Fitting a minibinder to a helix-turn-helix protein

A surface that mixes nonpolar patches with charges of both signs poses a problem for any binder. Burying hydrocarbon is favorable, but stripping water from a charged group is costly unless a partner replaces it. Such a surface occurs on this target, a helix-turn-helix domain-containing protein from Schaedlerella, and the binder is a 64-residue helical miniprotein. All structures and changes in binding described here are computational predictions, and none is measured.

Target sequence: MQALIRKAEMDYCRSVRTLSRTNSRNTLVKRCKNMVYQQLHSRITSKDLAEQLEVSQSYLSRLFVREEGMKLTNYIAHVKIEAAKKKLLYTRDSYEEIAYALGFSTQSHFGQVFKKYAGMTPGQYQKLYRN

Starting binder: MSITEEDYRRIEAMDLRELQRLLISFQRDLYRLKERGLKGSPEYKELREQYNYAFSLFMQKEHQ

Modelled complex:
């Protein structure tokens, strides 16, 4: 169900983009950001997003930095880590369950990315902000 | 059992407060199913799908 709904949403976005090409640059980055949230619980890459948006990865990457002031890959990680913070505080999911839910291949890699973006380990974050 | 189009419309219409309450309710139910050893059940999988959808929507609305 979720995969079918995600596919339908992406097909709709592609159709809207084609019809609205006169505003494509601003709409493209906005659509890219929405797609990151919509695919939050899957493994996503800037390559996947560029393919879905029907532009080159190089073009999307340059445009995203110009419009947002940060790399698309960093934006994806940032959104996933913000989601991880919420899951650590408001669910009883294990670190492994959170990592897999957010599309990380291993708990170890999740921990490394979490520390990079949150400034502390998932355990430290949970201990500091739990309750 | 699967998520209906009506369920998605209902969730999509919720504001942040309603979504937050829904997420709390989903987490409680998921935890109860897990404690009963039903993490692999169709019921758990469907509820997890609804939770994931609502969670993504909450994140998206919070940051718009």
């Amino acid at each position: 169900m979720q995969a079918l709904i995600r596919k339908a949403e992406m097909d709709y976005c592609r159709s809207v983009r084609t019809l609205s090409r006169t505003n494509s640059r601003n709409t493209l980055v906005k659509r890219c950001k929405n797609m990151v949230y919509q695919q939050l619980h899957s493994r996503i890459t800037s390559k996947d997003l560029a393919e879905q948006l029907e532009v080159s990865q190089s073009y999307l990457s340059r445009l995203f930095v110009r419009e947002e002031g940060m790399k698309l890959t960093n934006y994806i990680a940032h959104v996933k880590i913000e989601a991880a913070k919420k899951k650590l505080l408001y669910t009883r999911d294990s670190y492994e369950e959170i990592a897999y839910a957010l599309g990380f291949s291993t708990q170890s890699h999740f921990g490394q990315v979490f520390k990079k973006y949150a400034g502390m380990t998932p355990g430290q974050y949970q201990k500091l902000y739990r309750n | 059992m699967s998520i209906t189009e009506e369920d998605y419309r209902r969730i999509e219409a919720m504001d942040l407060r309603e979504l937050q309450r829904l997420l709390i309710s989903f987490q409680r139910d998921l935890y109860r199913l897990k404690e009963r050893g039903l993490k692999g059940s169709p019921e758990y999988k469907e509820l997890r799908e609804q939770y994931n959808y609502a969670f993504s929507l909450f994140m998206q609305k919070e940051h718009q």

Each round mutates the reference, meaning the best binder so far, and is judged against it.

The first round changes Arg21 to Ala in the binder's second helix, and the predicted effect on binding is neutral. Neither side chain keeps in contact with the target, so the interface has little to lose. The starting design remains the reference.

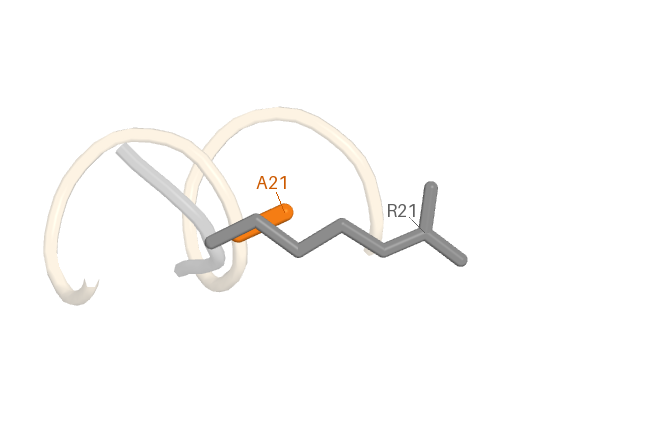
Arg21 to Ala, with the old side chain gray and the new one orange; target residues, blue in these close-ups, are too distant to appear here. The close-ups each come from a single predicted structure, whose polar contacts are dashed; a bond that most other predictions lack is treated as absent in the text.

Tyr31 to Met, also in the second helix, probably makes no difference to predicted binding. Tyrosine lies against target Arg92 and hydrogen bonds to it, whereas methionine keeps only the packing. The hydrogen bond thus seems dispensable, although the reference retains Tyr31.

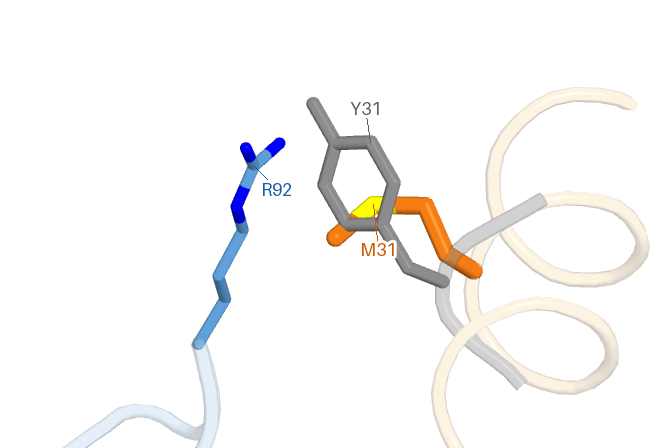
Tyr31 to Met beside target Arg92.

The Glu12 to Gln variant is expected to bind as well as the reference. This first-helix position has no lasting target contact with or without its charge, and the mutation is set aside.

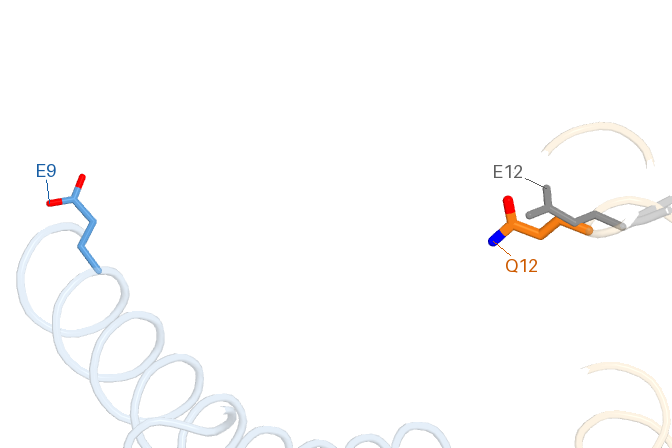
Glu12 to Gln, with target Glu9.

For Glu62 to Arg, near the end of the third helix, the predicted effect is a large reduction in binding. Glutamate forms a salt bridge with target Lys86, while the variant cannot be placed reliably on the target. Replacing an attraction with two neighboring positive charges is a likely cause, and Glu62 stays.

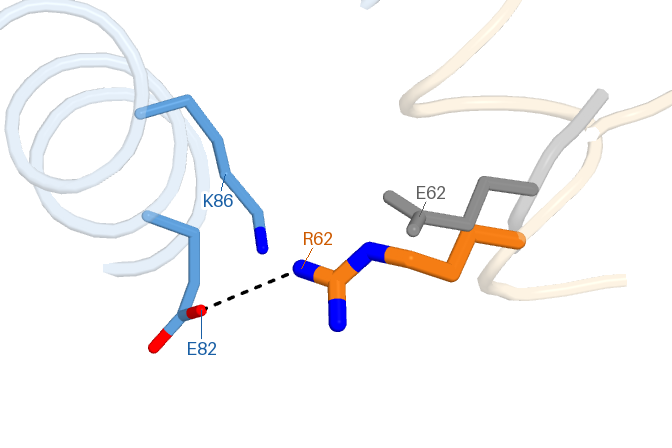
Glu62 to Arg, with target Glu82 and Lys86.

Ile3 to Trp, in the binder's opening loop, probably leaves modelled binding unchanged. Isoleucine rests on target Met1, and tryptophan only grazes target Leu4. The larger side chain finds little to bury and is not adopted.

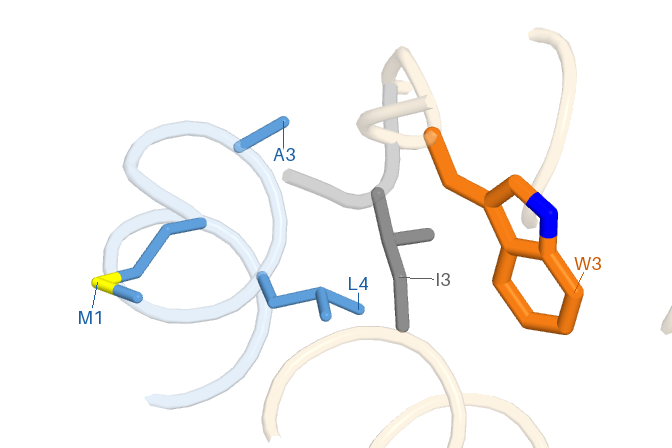
Ile3 to Trp, with target Met1, Ala3 and Leu4.

The Met59 to Tyr variant should, by prediction, bind far less tightly than the reference. From the third helix, methionine nestles among target Tyr37, Glu82, Ala83 and Lys86. With tyrosine no dependable complex emerges, perhaps because a rigid ring cannot follow the path of a flexible chain. Met59 is retained.

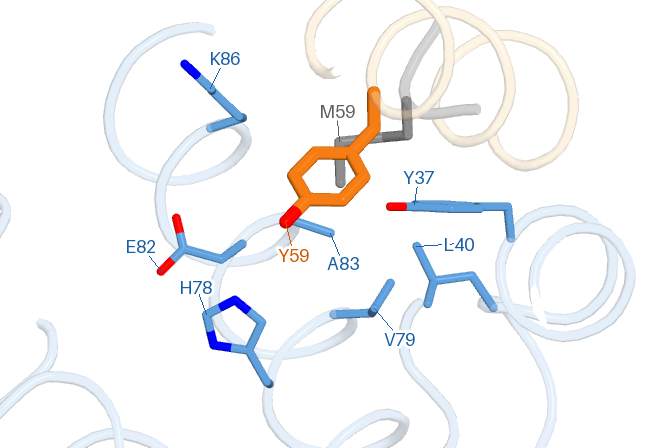
Met59 to Tyr, with target residues including Tyr37, Glu82, Ala83 and Lys86.

The computed effect of His63 to Ser, at the end of the third helix, is an improvement. Both residues lie against target Tyr37, so the contacts do not explain the gain. The Ser63 variant becomes the reference.

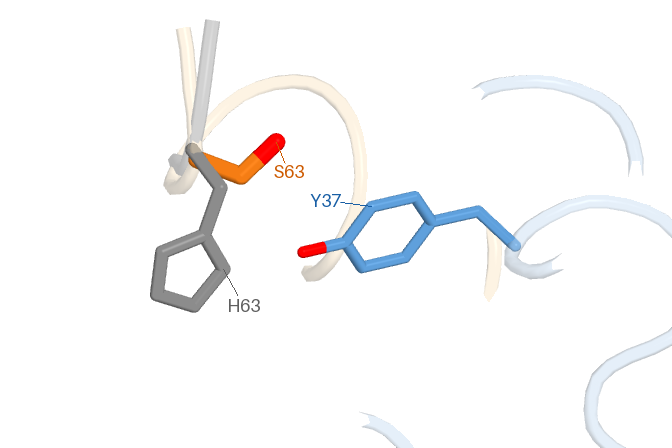
His63 to Ser beside target Tyr37.

Met59 to Phe is predicted to impair binding severely. The methionine's fit between target Tyr37 and Ala83 again gives way to an uncertain complex. Phenylalanine lacks tyrosine's hydroxyl, which points to the ring itself as the difficulty, and the mutation is dropped.

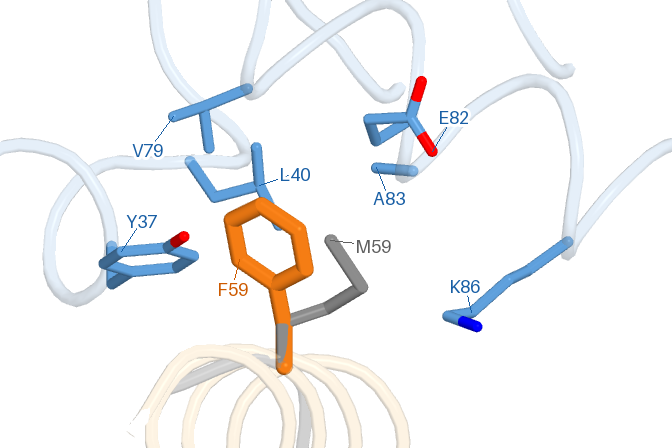
Met59 to Phe, overlaid on the earlier pose, with target residues including Tyr37, Glu82, Ala83 and Lys86.

The Phe55 to Leu variant is expected to bind much more weakly than the reference. One helical turn from Met59, the binder's ring contacts target Leu40, His41, Ala83, Lys86 and Lys87. Leucine gives no trustworthy placement, suggesting that hydrophobicity without the right shape is insufficient. Phe55 stays.

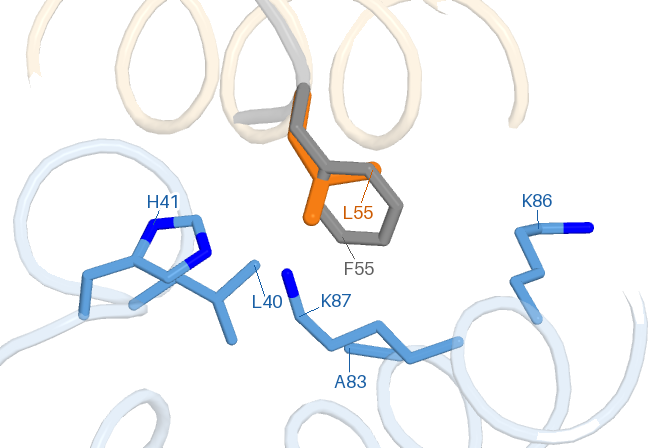
Phe55 to Leu, overlaid on the earlier pose, with target Leu40, His41, Ala83, Lys86 and Lys87.

The next round combines Gln27 to Ser, Glu62 to Ala and Ser63 to Ala, and the predicted effect is a reduction in binding. In the second helix, Gln27 rests on target Thr91, whereas serine merely brushes target Tyr90, Thr91 and Arg92. Ala63 still meets target Tyr37, but Ala62 loses the bridge to target Lys86. The binder shifts, and its Tyr31 no longer hydrogen bonds to target Arg92. The lost bridge is a plausible cause, but no single mutation can be blamed, and none is kept.

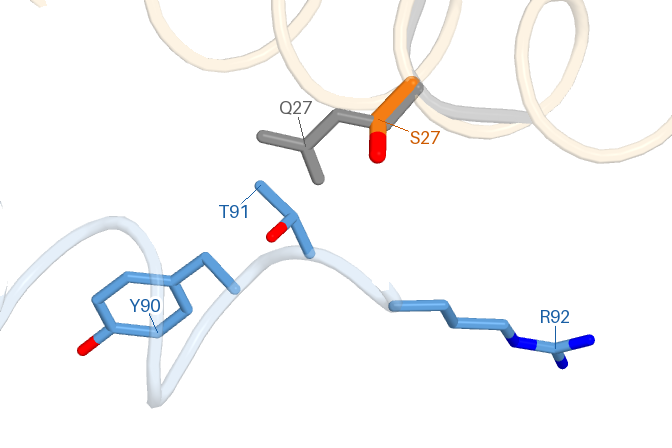
Gln27 to Ser, with the old binder overlaid on the new pose, near target Tyr90, Thr91 and Arg92.

Met59 to Ala probably impairs predicted binding greatly and is discarded. A methyl group can hardly span the space between target Tyr37 and Lys86, and the binder's position becomes uncertain. Since both larger and smaller residues fare badly, this site appears to need length together with flexibility.

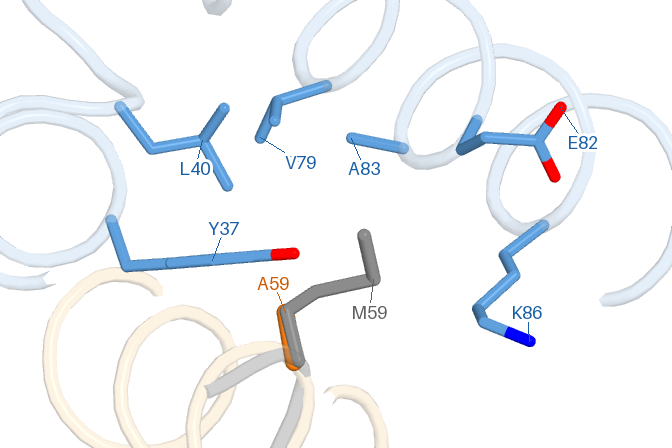
Met59 to Ala, overlaid on the earlier pose, with target residues including Tyr37, Glu82, Ala83 and Lys86.

The Arg28 to Asp variant is expected to bind more tightly than the reference. Neither residue at this second-helix position holds a steady target contact, and binder Tyr31 loses its hydrogen bond to target Arg92. Direct contacts therefore offer no explanation, though the charge reversal may suit that arginine at a distance. Asp28 is carried forward.

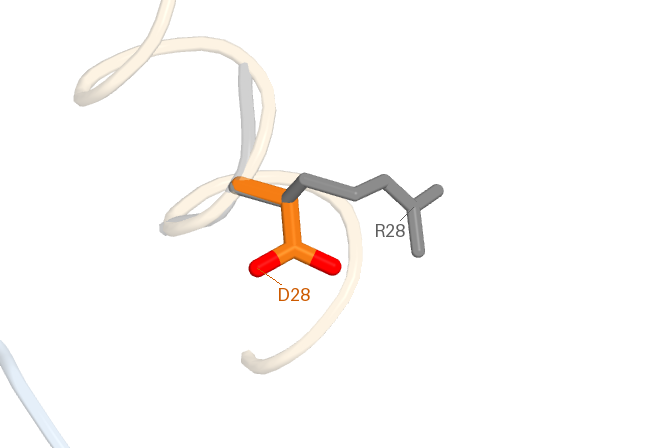
Arg28 to Asp, with the old binder overlaid on the new pose and no target residue near enough to draw.

The joint effect of Phe26 to Leu, Tyr51 to Phe and Gln60 to Met is a predicted improvement. Position 26, in the second helix, has no persistent target contact either way. In the third helix, both rings at 51 just skim target Lys87 and Thr91. Gln60 hydrogen bonds to target Asn34 and lies on target Tyr37, while Met60 makes nonpolar contact with both. Better burial may help, but the credit cannot be divided. All three mutations enter the reference.

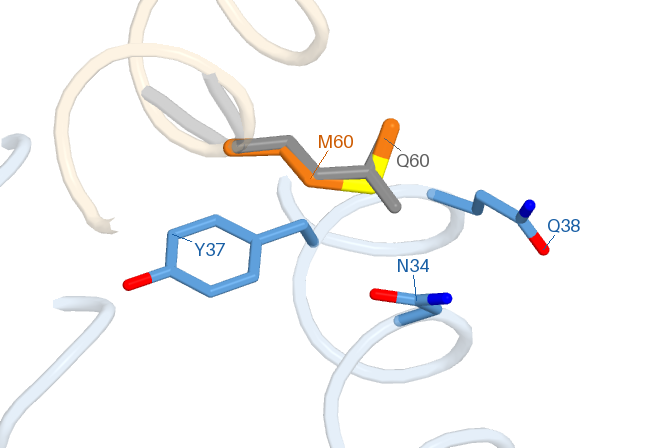
Gln60 to Met, with target Asn34, Tyr37 and Gln38.

Phe55 to Tyr is predicted to impair binding sharply and is not kept. Phenylalanine sits among target Leu40, His41, Ala83, Lys86 and Lys87, but one added hydroxyl leaves the complex without a credible arrangement. Taken with the leucine result, this suggests a close-fitting site that needs a full ring and cannot accommodate a polar tip.

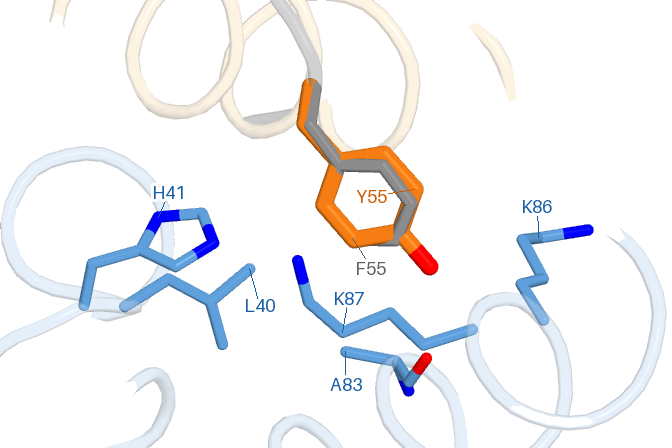
Phe55 to Tyr, overlaid on the earlier pose, with target Leu40, His41, Ala83, Lys86 and Lys87.

The Glu62 to Val variant should bind far less tightly, according to the model. The bridge to target Lys86 disappears and the binder moves, bringing valine against target Glu9, Tyr12 and Cys13. Binder Gln20 and Ile24 now meet target Ile5 and Met1, respectively. These contacts apparently cannot replace the original ones, and the reference stands.

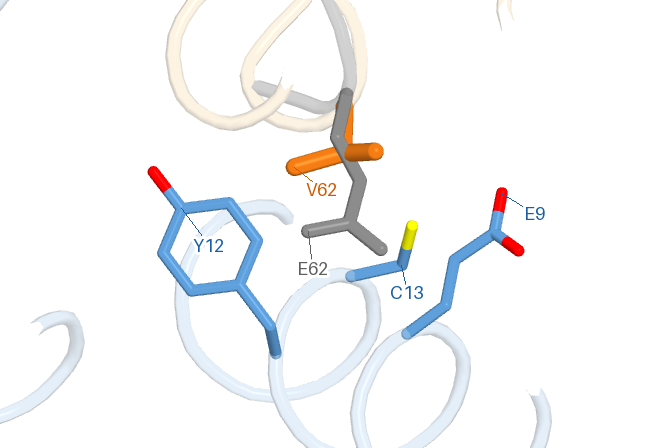
Glu62 to Val, with the old binder overlaid on the new pose, near target Glu9, Tyr12 and Cys13.

The computed effect of Gln27 to Asp is an improvement in binding. Aspartate preserves glutamine's contact with target Thr91 and adds both a salt bridge to target Arg92 and a hydrogen bond to its backbone. Binder Phe51 also settles onto target Thr91. These gains seem to outweigh the like charge of nearby target Asp93, and Asp27 joins the reference.

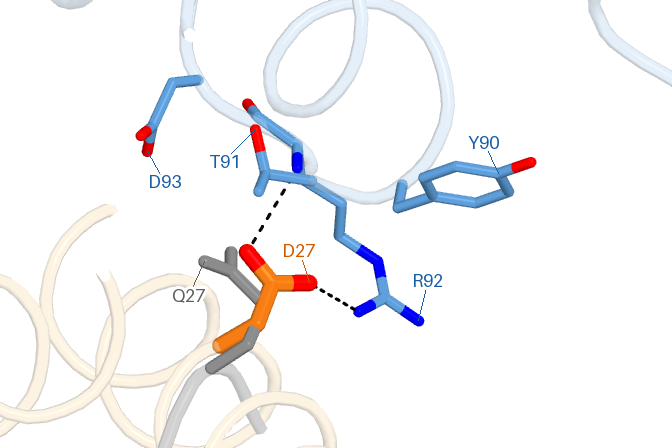
Gln27 to Asp, with target Tyr90, Thr91, Arg92 and Asp93.

Glu62 to Pro probably impairs modelled binding and is set aside. Proline makes no sustained target contact and may also disturb the end of the helix. Every substitution tried here removes the acid that pairs with target Lys86, the simplest shared explanation for the losses.

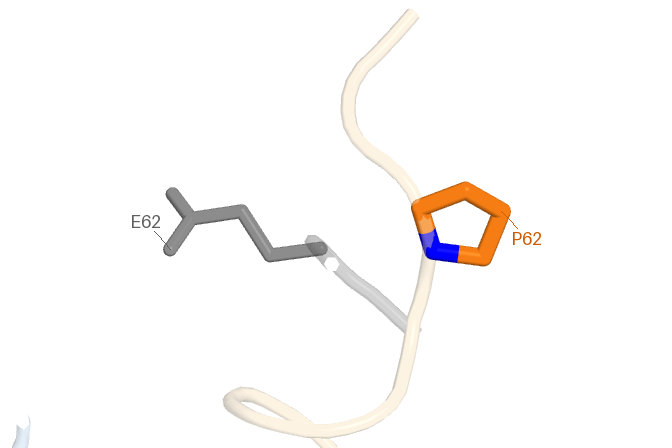
Glu62 to Pro, with the old binder overlaid on the new pose and no target residue near enough to draw.

The Ser56 to Ala variant is expected to bind as well as the reference. In the third helix, serine hydrogen bonds to target His41, whereas alanine leans on target Leu40. The polar and nonpolar contacts appear to be an even trade, so Ser56 remains.

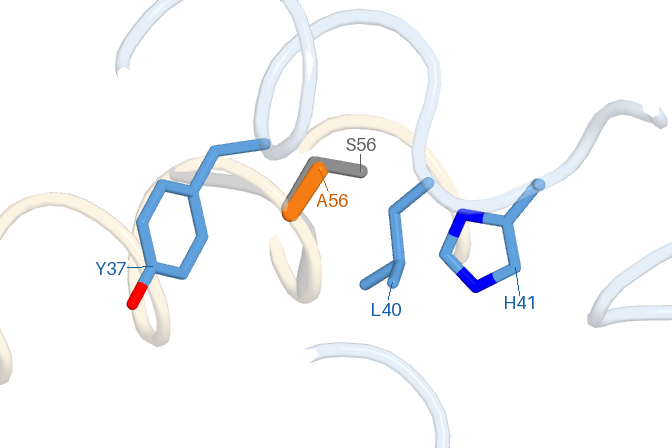
Ser56 to Ala, with the old binder overlaid on the new pose, near target Tyr37, Leu40 and His41.

The best design overall carries Phe26 to Leu, Gln27 to Asp, Arg28 to Asp, Tyr51 to Phe, Gln60 to Met and His63 to Ser. It is predicted to bind far better than the starting design, through a confidently modelled interface in which binder Asp28 now also pairs with target Arg92.

Final binder: MSITEEDYRRIEAMDLRELQRLLISLDDDLYRLKERGLKGSPEYKELREQFNYAFSLFMMKESQ

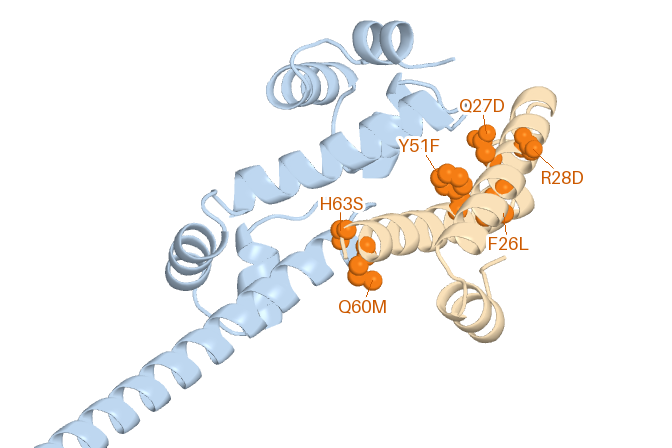
The final complex, with the target pale blue, the binder pale orange and side chains that differ from the start as orange spheres.

For this target, the predictions favor a precisely shaped nonpolar center flanked by complementary charges. The center is binder Phe55, an unsubstituted ring against target Leu40, His41 and Ala83, together with Met59, a long, flexible chain reaching target Tyr37. On the flanks they favor glutamate at binder position 62 for target Lys86 and aspartates at 27 and 28 for target Arg92. Binder Lys34 and Lys39 pair with target Glu97, and Arg48 with target Asp93, although these bridges go untested. Serine is preferred to histidine at 63, while Leu26, Phe51 and Met60 are supported only as a group, and the hydrogen bonds from 31 and 56 appear optional. The changes to avoid are shrinking or hydroxylating the ring at 55, placing a ring or a very short side chain at 59, and removing or reversing the charge at 62.